# Reshaping a helical minibinder against a Tenacibaculum S1 domain protein

The starting design is a 67-residue helical minibinder, and its target is an S1 RNA-binding domain-containing protein from Tenacibaculum.

Target: MTNKRTIANWEKLKLEIQIGDILYGEVFKVEPYGVYVDINKDFYGIVLAPYIGKRNISLDEFPKLGEKLKVMVIHFSEFNGEFTYVSLSMKKDDIH

Starting binder: NSDESEKREEIYALLNELLPLFEEFLENGDSEELKKKIREIAKKILDLAGGSDPEAVPVVEDILSQI

This is the structural model for those sequences.
């Protein structure tokens, strides 16, 4: 059984995608602070609530589980591999 | 464990306070007073998380890297 969320695979991911890249993904978890997005990579992404693009958005207005999103890579957030994620934006100005 | 559950509730309350401030930062640009507020709340979350809520830490670090 192979753990794909390794330091080596994280470094490989950072060679495959760059800040500013447009990706497409599917929401798989919704939290009060944002939505988790499956980007078909070894690591997931998160769109934090301020990057959803609706001002003063309430939780019930967040993207829903299973919703497909167009997103832009804005940052790589590193924390002990397991919780490392790609920070994403779905703001109109970022994704056009 | 009830102590861990209490920390998680407090962390979420702090995140609910932090995220609107970060949204304001993204919209209005850098105010030293706003950055100071964001850093103060972020520090409280990091102090509480310790390892007991590992999902919150990378979120706070993400925000801090952007201000």
């Amino acid at each position: 059984m192979t753990n794909k969320r390794t330091i080596a695979n994280w470094e490989k991911l950072k060679l495959e995608i760059q800040i500013g890249d447009i990706l497409y993904g599917e929401v798989f978890k919704v939290e009060p602070y944002g939505v988790y997005v499956d980007i078909n990579k070894d690591f997931y992404g998160i769109v934090l609530a301020p990057y959803i693009g609706k001002r003063n958005i309430s939780l019930d207005e967040f993207p829903k589980l299973g919703e497909k999103l167009k997103v832009m890579v804005i940052h790589f957030s590193e924390f002990n591999g397991e919780f490392t994620y790609v920070s994403l934006s779905m703001k109109k100005d970022d994704i056009h | 464990n009830s102590d861990e559950s209490e920390k998680r509730e407090e962390i979420y309350a702090l995140l609910n306070e932090l995220l609107p401030l970060f949204e304001e930062f993204l919209e209005n640009g850098d105010s030293e007073e706003l950055k100071k507020k964001i850093r103060e709340i972020a520090k409280k979350i990091l102090d509480l998380a310790g390892g007991s809520d590992p999902e919150a830490v990378p979120v706070v670090e993400d925000i801090l890297s952007q201000i």

The binder's helix 1 lies across target P32, Y33, P50, Y51 and R55. Helix 3 covers strand residues, including target L48, H75, S77 and Y85, and reaches target F79 and F83. All structures and effects described here come from a prediction model, and real binding may differ.

Each step modifies the best design so far and is compared with it. Swaps always refer to the binder.

## The two contact helices and their edges

The first step is E23W/D62H. Binder E23 rests against target P50 and R55, while D62 lies against target H75, S77 and Y85 and hydrogen-bonds to Y85 and S87. The modelled interaction gets much weaker. No reliable pose emerges, perhaps because histidine cannot reproduce the small aspartate's hydrogen bonds, though the tryptophan could also contribute.

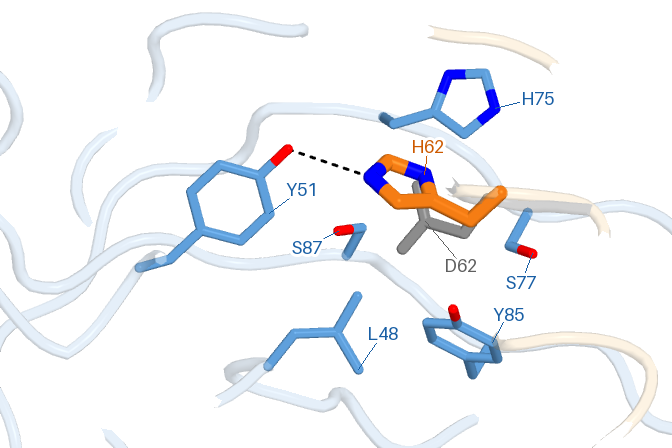
D62H near target H75, S77, Y85 and S87, with the old side chain in gray, the new one in orange and target residues in blue. Dashes in these pictures mark polar contacts in a single prediction; the description keeps to bonds found in a majority of the models.

Next, E6A/N28G changes two helix 1 residues that have no stable contact with the target. Predicted affinity is essentially unchanged. The replacements also stay clear of the target, which probably explains the tolerance. The starting design is retained.

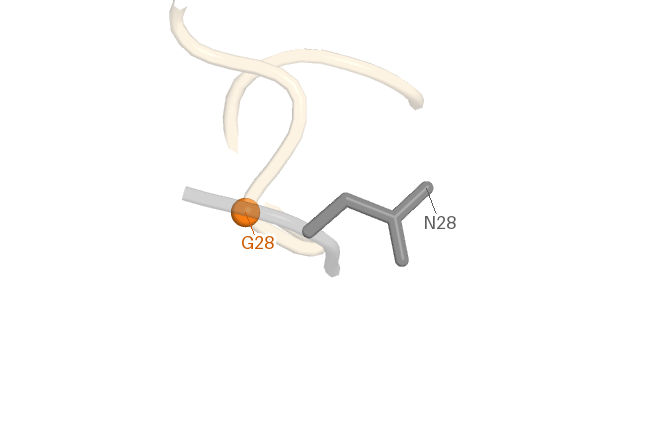
N28G, with no target residue close enough to draw.

Y12D/E55A alters both helices. Binder Y12 hydrogen-bonds to target E31 and leans on P32; E55 forms a salt bridge with target K29 but sits near the like-charged E31. This pair is expected to reduce affinity. D12 makes no lasting contact and A55 settles against target Y33. Binder P58 also loses a backbone hydrogen bond to target S77, and Q66 its packing against target Y51. Losing the salt bridge may outweigh any relief from repulsion.

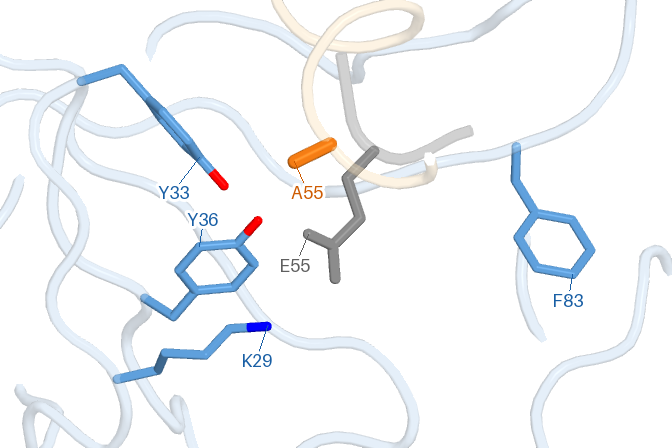
E55A among target K29, Y33, Y36 and F83.

## Helix 3 on the strands, helix 1 on the loops

In V59L/D62N, the valine being replaced fits against target Y33 and L48, and the aspartate bonds to target Y85 and S87. By the model, this variant is far less likely to bind. It cannot be placed with confidence. Leucine may crowd the site, or neutral asparagine may accept hydrogen bonds less well.

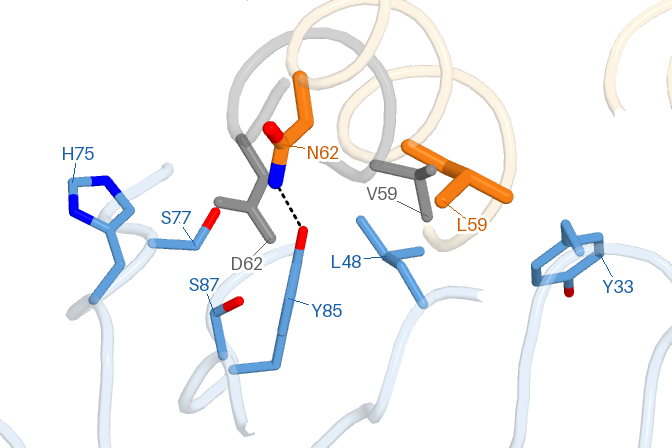
V59L/D62N beside target Y33, L48, H75, Y85 and S87.

Y12A/E23L removes the tyrosine next to target E31 and P32 and the glutamate next to target P50 and R55. Predicted affinity is much lower. With no dependable pose, the cause is uncertain, although leucine cannot complement the arginine's positive charge.

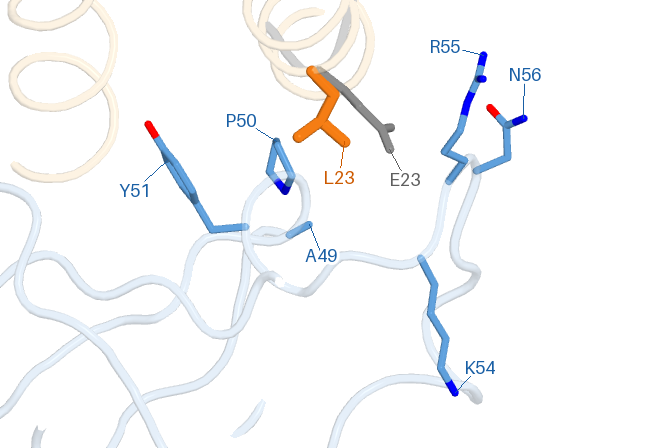
E23L, overlaid on the earlier pose, near target P50, R55 and N56.

D62W/Q66V replaces the aspartate beside target Y85 and S87, along with a glutamine that touches and hydrogen-bonds to target Y51. The modelled interaction weakens sharply. The binder finds no convincing placement, plausibly because two polar contacts give way to a bulky ring and a side chain that cannot hydrogen-bond.

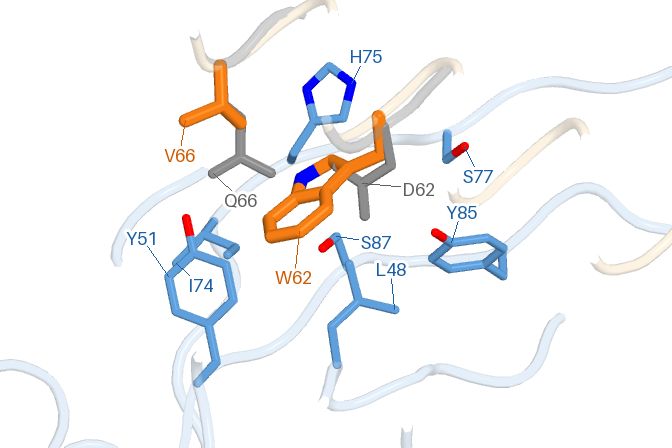
D62W/Q66V, overlaid on the earlier pose, near target Y51, H75, Y85 and S87.

Y12D/P58A again exchanges the tyrosine at target E31 and P32. Its partner swap removes a proline that lies against target F83 and Y85, with a backbone hydrogen bond to S77. Predicted affinity is higher, and this becomes the best design so far.

The contacts do not explain the gain. D12 has no steady partner, A58 only grazes target N80, F83 and Y85, and binder V57 and Q66 lose their packing on target F79 and Y51, respectively. Alanine may allow a more regular helix 3 than proline, but neither swap is tested alone. Both carry forward.

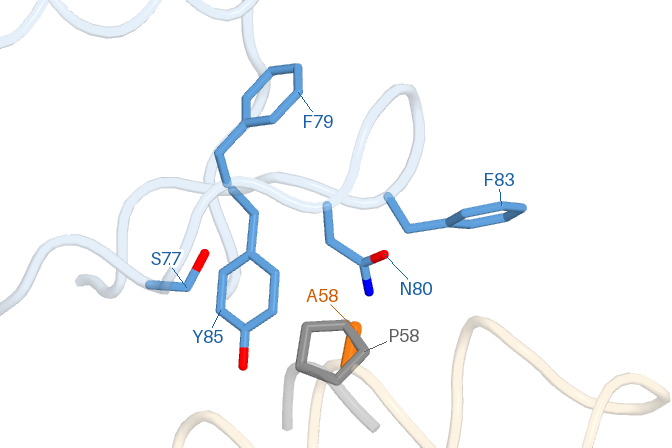
P58A beside target S77, F79, N80, F83 and Y85.

E23W/D62H is now applied to this new background, where E23 rests on target P50 and R55 and forms a salt bridge with R55, and D62 touches and hydrogen-bonds to target Y85. The pair is expected to reduce affinity greatly. Again no trustworthy pose forms, suggesting that at least one of these acids helps position the binder.

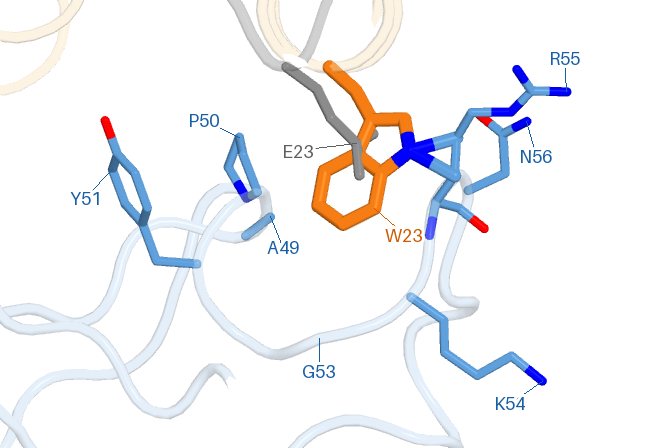
E23W near target P50, Y51, K54, R55 and N56.

## Charged contacts and their neighbors

E23W/E55A takes away the glutamate paired with target R55 and the one paired with target K29, which also touches F83. The modelled interaction gets weaker. W23 lies against target P50, K54 and R55, and A55 still reaches F83. Binder E27 trades target R55 for K91, F22 and E61 gain packing, and S65 loses its hydrogen bond to target H75. The new contacts apparently cannot repay the lost salt bridges. Since W23 permits a pose here, D62H is the likelier disruptor in the earlier pairing.

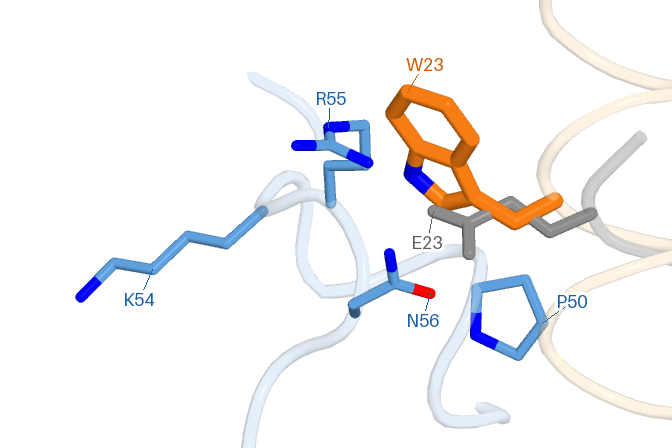
E23W with target P50, K54, R55 and N56.

With D62H/Q66M, the swaps fall on the aspartate bonded to target Y85 and the glutamine that bonds to target Y51 and touches H75. The model finds binding far less likely. No pose is reliable, consistent with a need for aspartate at 62, though methionine also gives up a hydrogen bond.

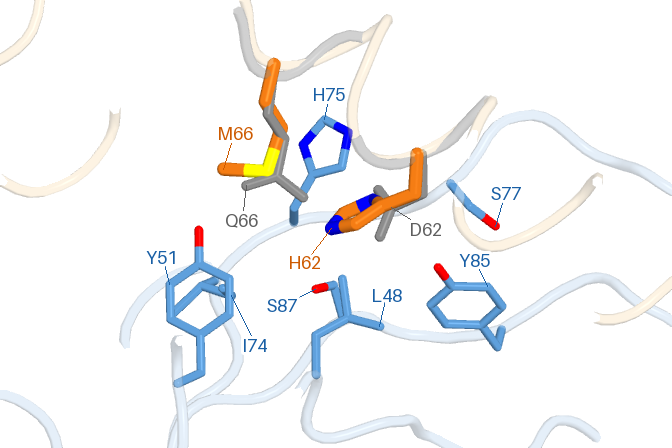
D62H/Q66M, overlaid on the earlier pose, near target Y51, H75 and Y85.

L26I/E27K acts on helix 1, where L26 contacts target Y51 and E27 forms a salt bridge with target R55. Predicted affinity drops steeply. I26 still meets Y51, but K27 puts a positive charge beside the arginine. Turning attraction into repulsion is the likeliest cause.

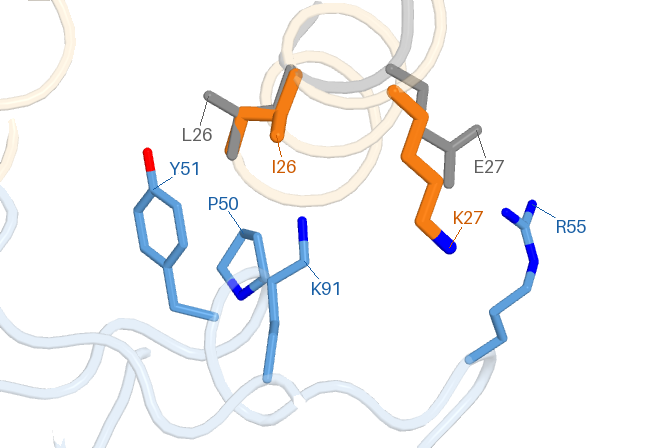
L26I/E27K near target P50, Y51, R55 and K91.

E24A/E55D trims a glutamate that just brushes target R55 and shortens the one contacting target K29 and F83. The result is a much weaker modelled interaction. A24 loses touch with the target, and D55 only skims target Y36 and Y44. Binder P54 leaves target F83, while A58 and E61 gain packing. Aspartate keeps the charge but may be too short to hold K29.

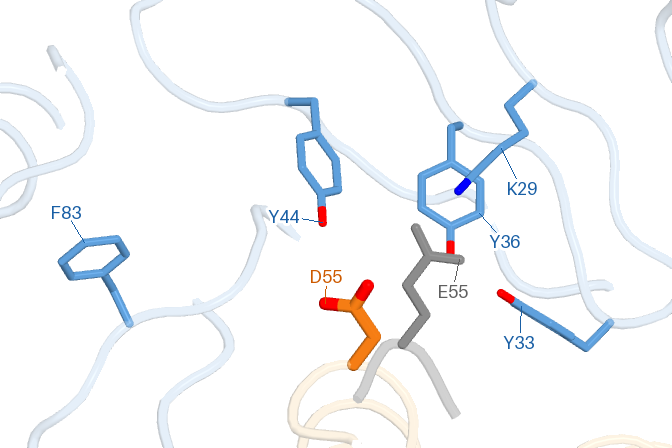
E55D among target K29, Y33, Y36, Y44 and F83.

## The nonpolar center and the helix ends

L19F/E27P replaces the leucine against target Y33 and P50 and the glutamate paired with target R55. These swaps are expected to reduce affinity substantially. F19 keeps the leucine's contacts and adds target L48, which binder I63 no longer touches; P27 hardly reaches R55. Proline removes the salt bridge and may distort the helix, while the larger ring may displace its neighbor.

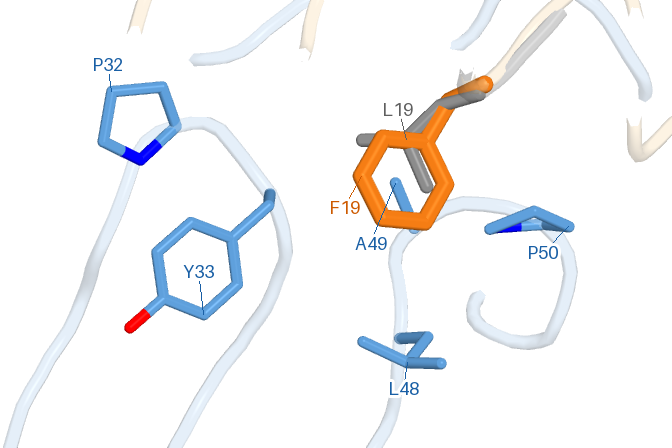
L19F beside target P32, Y33, L48 and P50.

V59A/E61G shrinks the valine against target Y33 and L48 and a glutamate in faint contact with target N80. Predicted affinity is far lower. The pose becomes uncertain, perhaps because alanine leaves a gap and glycine loosens helix 3.

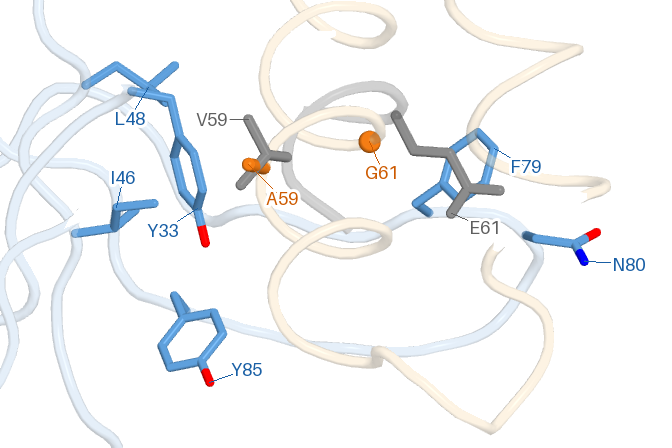
V59A/E61G near target Y33, L48, F79, N80 and Y85.

L19A/D62L changes the leucine at target Y33 and P50 and the aspartate bonded to target Y85. Binding becomes much less likely, by the model. There is no credible pose to inspect, but the swaps probably sacrifice nonpolar packing on one helix and hydrogen bonding on the other.

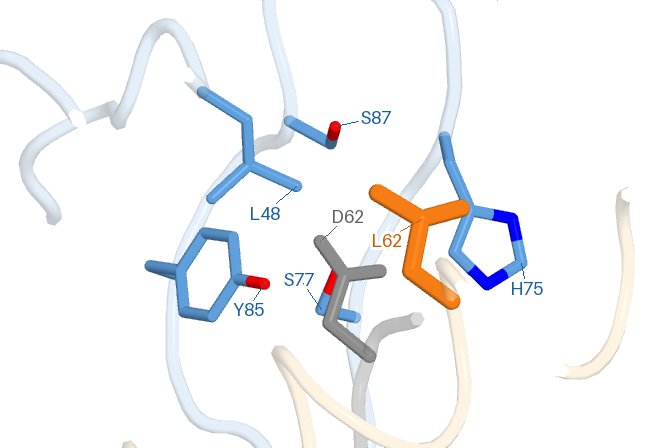
D62L near target L48, H75, S77, Y85 and S87.

In E24S/S65P, the original glutamate grazes target R55 and the original serine hydrogen-bonds to target H75. The modelled interaction is far weaker. The binder has no settled position, possibly because proline both removes that bond and disrupts the end of helix 3.

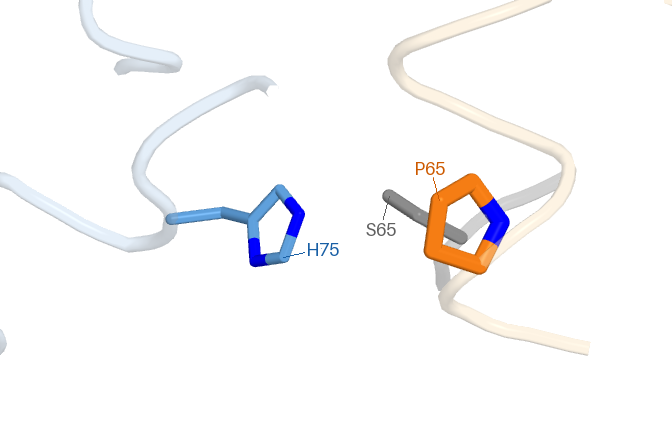
S65P, overlaid on the earlier pose, beside target H75.

F22Y/P54M changes the phenylalanine against target Y51 and the proline against target F83. The pair is expected to enhance affinity, and both swaps are kept. Y22 preserves the packing and adds a hydrogen bond to Y51. M54 spans target F79 and F83, and binder V57, A58 and E61 now meet F79 too. These gains seem to outweigh the loss of binder I63's packing on target L48 and of the hydrogen bonds from binder S65 and Q66. Either swap, or both, could be responsible.

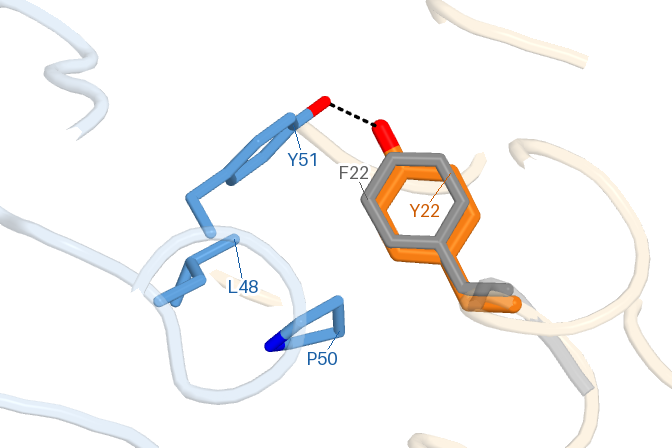
F22Y beside target L48, P50 and Y51.

## What this target wants from a binder

The best design overall carries Y12D/F22Y/P54M/P58A. Its predicted affinity is far higher than the starting design's, and its interface is modelled with confidence.

Final binder: NSDESEKREEIDALLNELLPLYEEFLENGDSEELKKKIREIAKKILDLAGGSDMEAVAVVEDILSQI

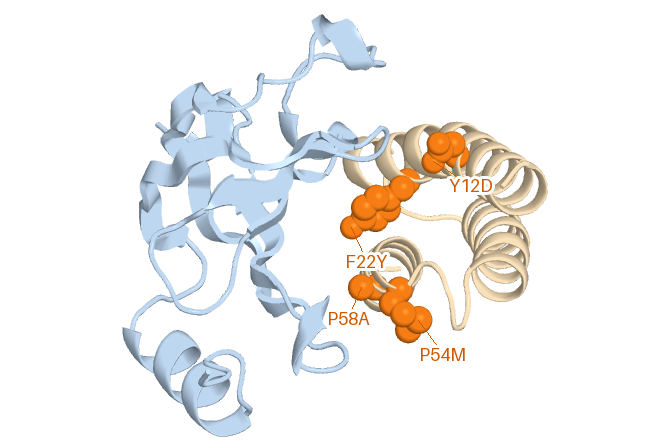
The final complex, with the target in pale blue, the binder in pale orange and side chains that differ from the start as orange spheres.

The predictions favor a closely fitted nonpolar center, with binder L15, L19, L26 and V59 covering target Y33, L48, P50 and Y51. Tyrosine at 22 offers target Y51 both a ring and a hydroxyl, while methionine at 54 and alanine at 58 suit the aromatic patch around target F79 and F83. Binder position 12 need not touch the target.

Around this center, the model prefers acids: glutamates at binder 23 and 27 facing target R55, glutamate at 55 reaching target K29, and aspartate at 62 bonding to target H75 and Y85. Every variant that replaces one of these has lower predicted affinity, though always with a second swap present. With the same caveat, the predictions argue against positive charge beside target R55, resizing binder 19 or 59, and placing proline at binder 27 or 65 or glycine at 61.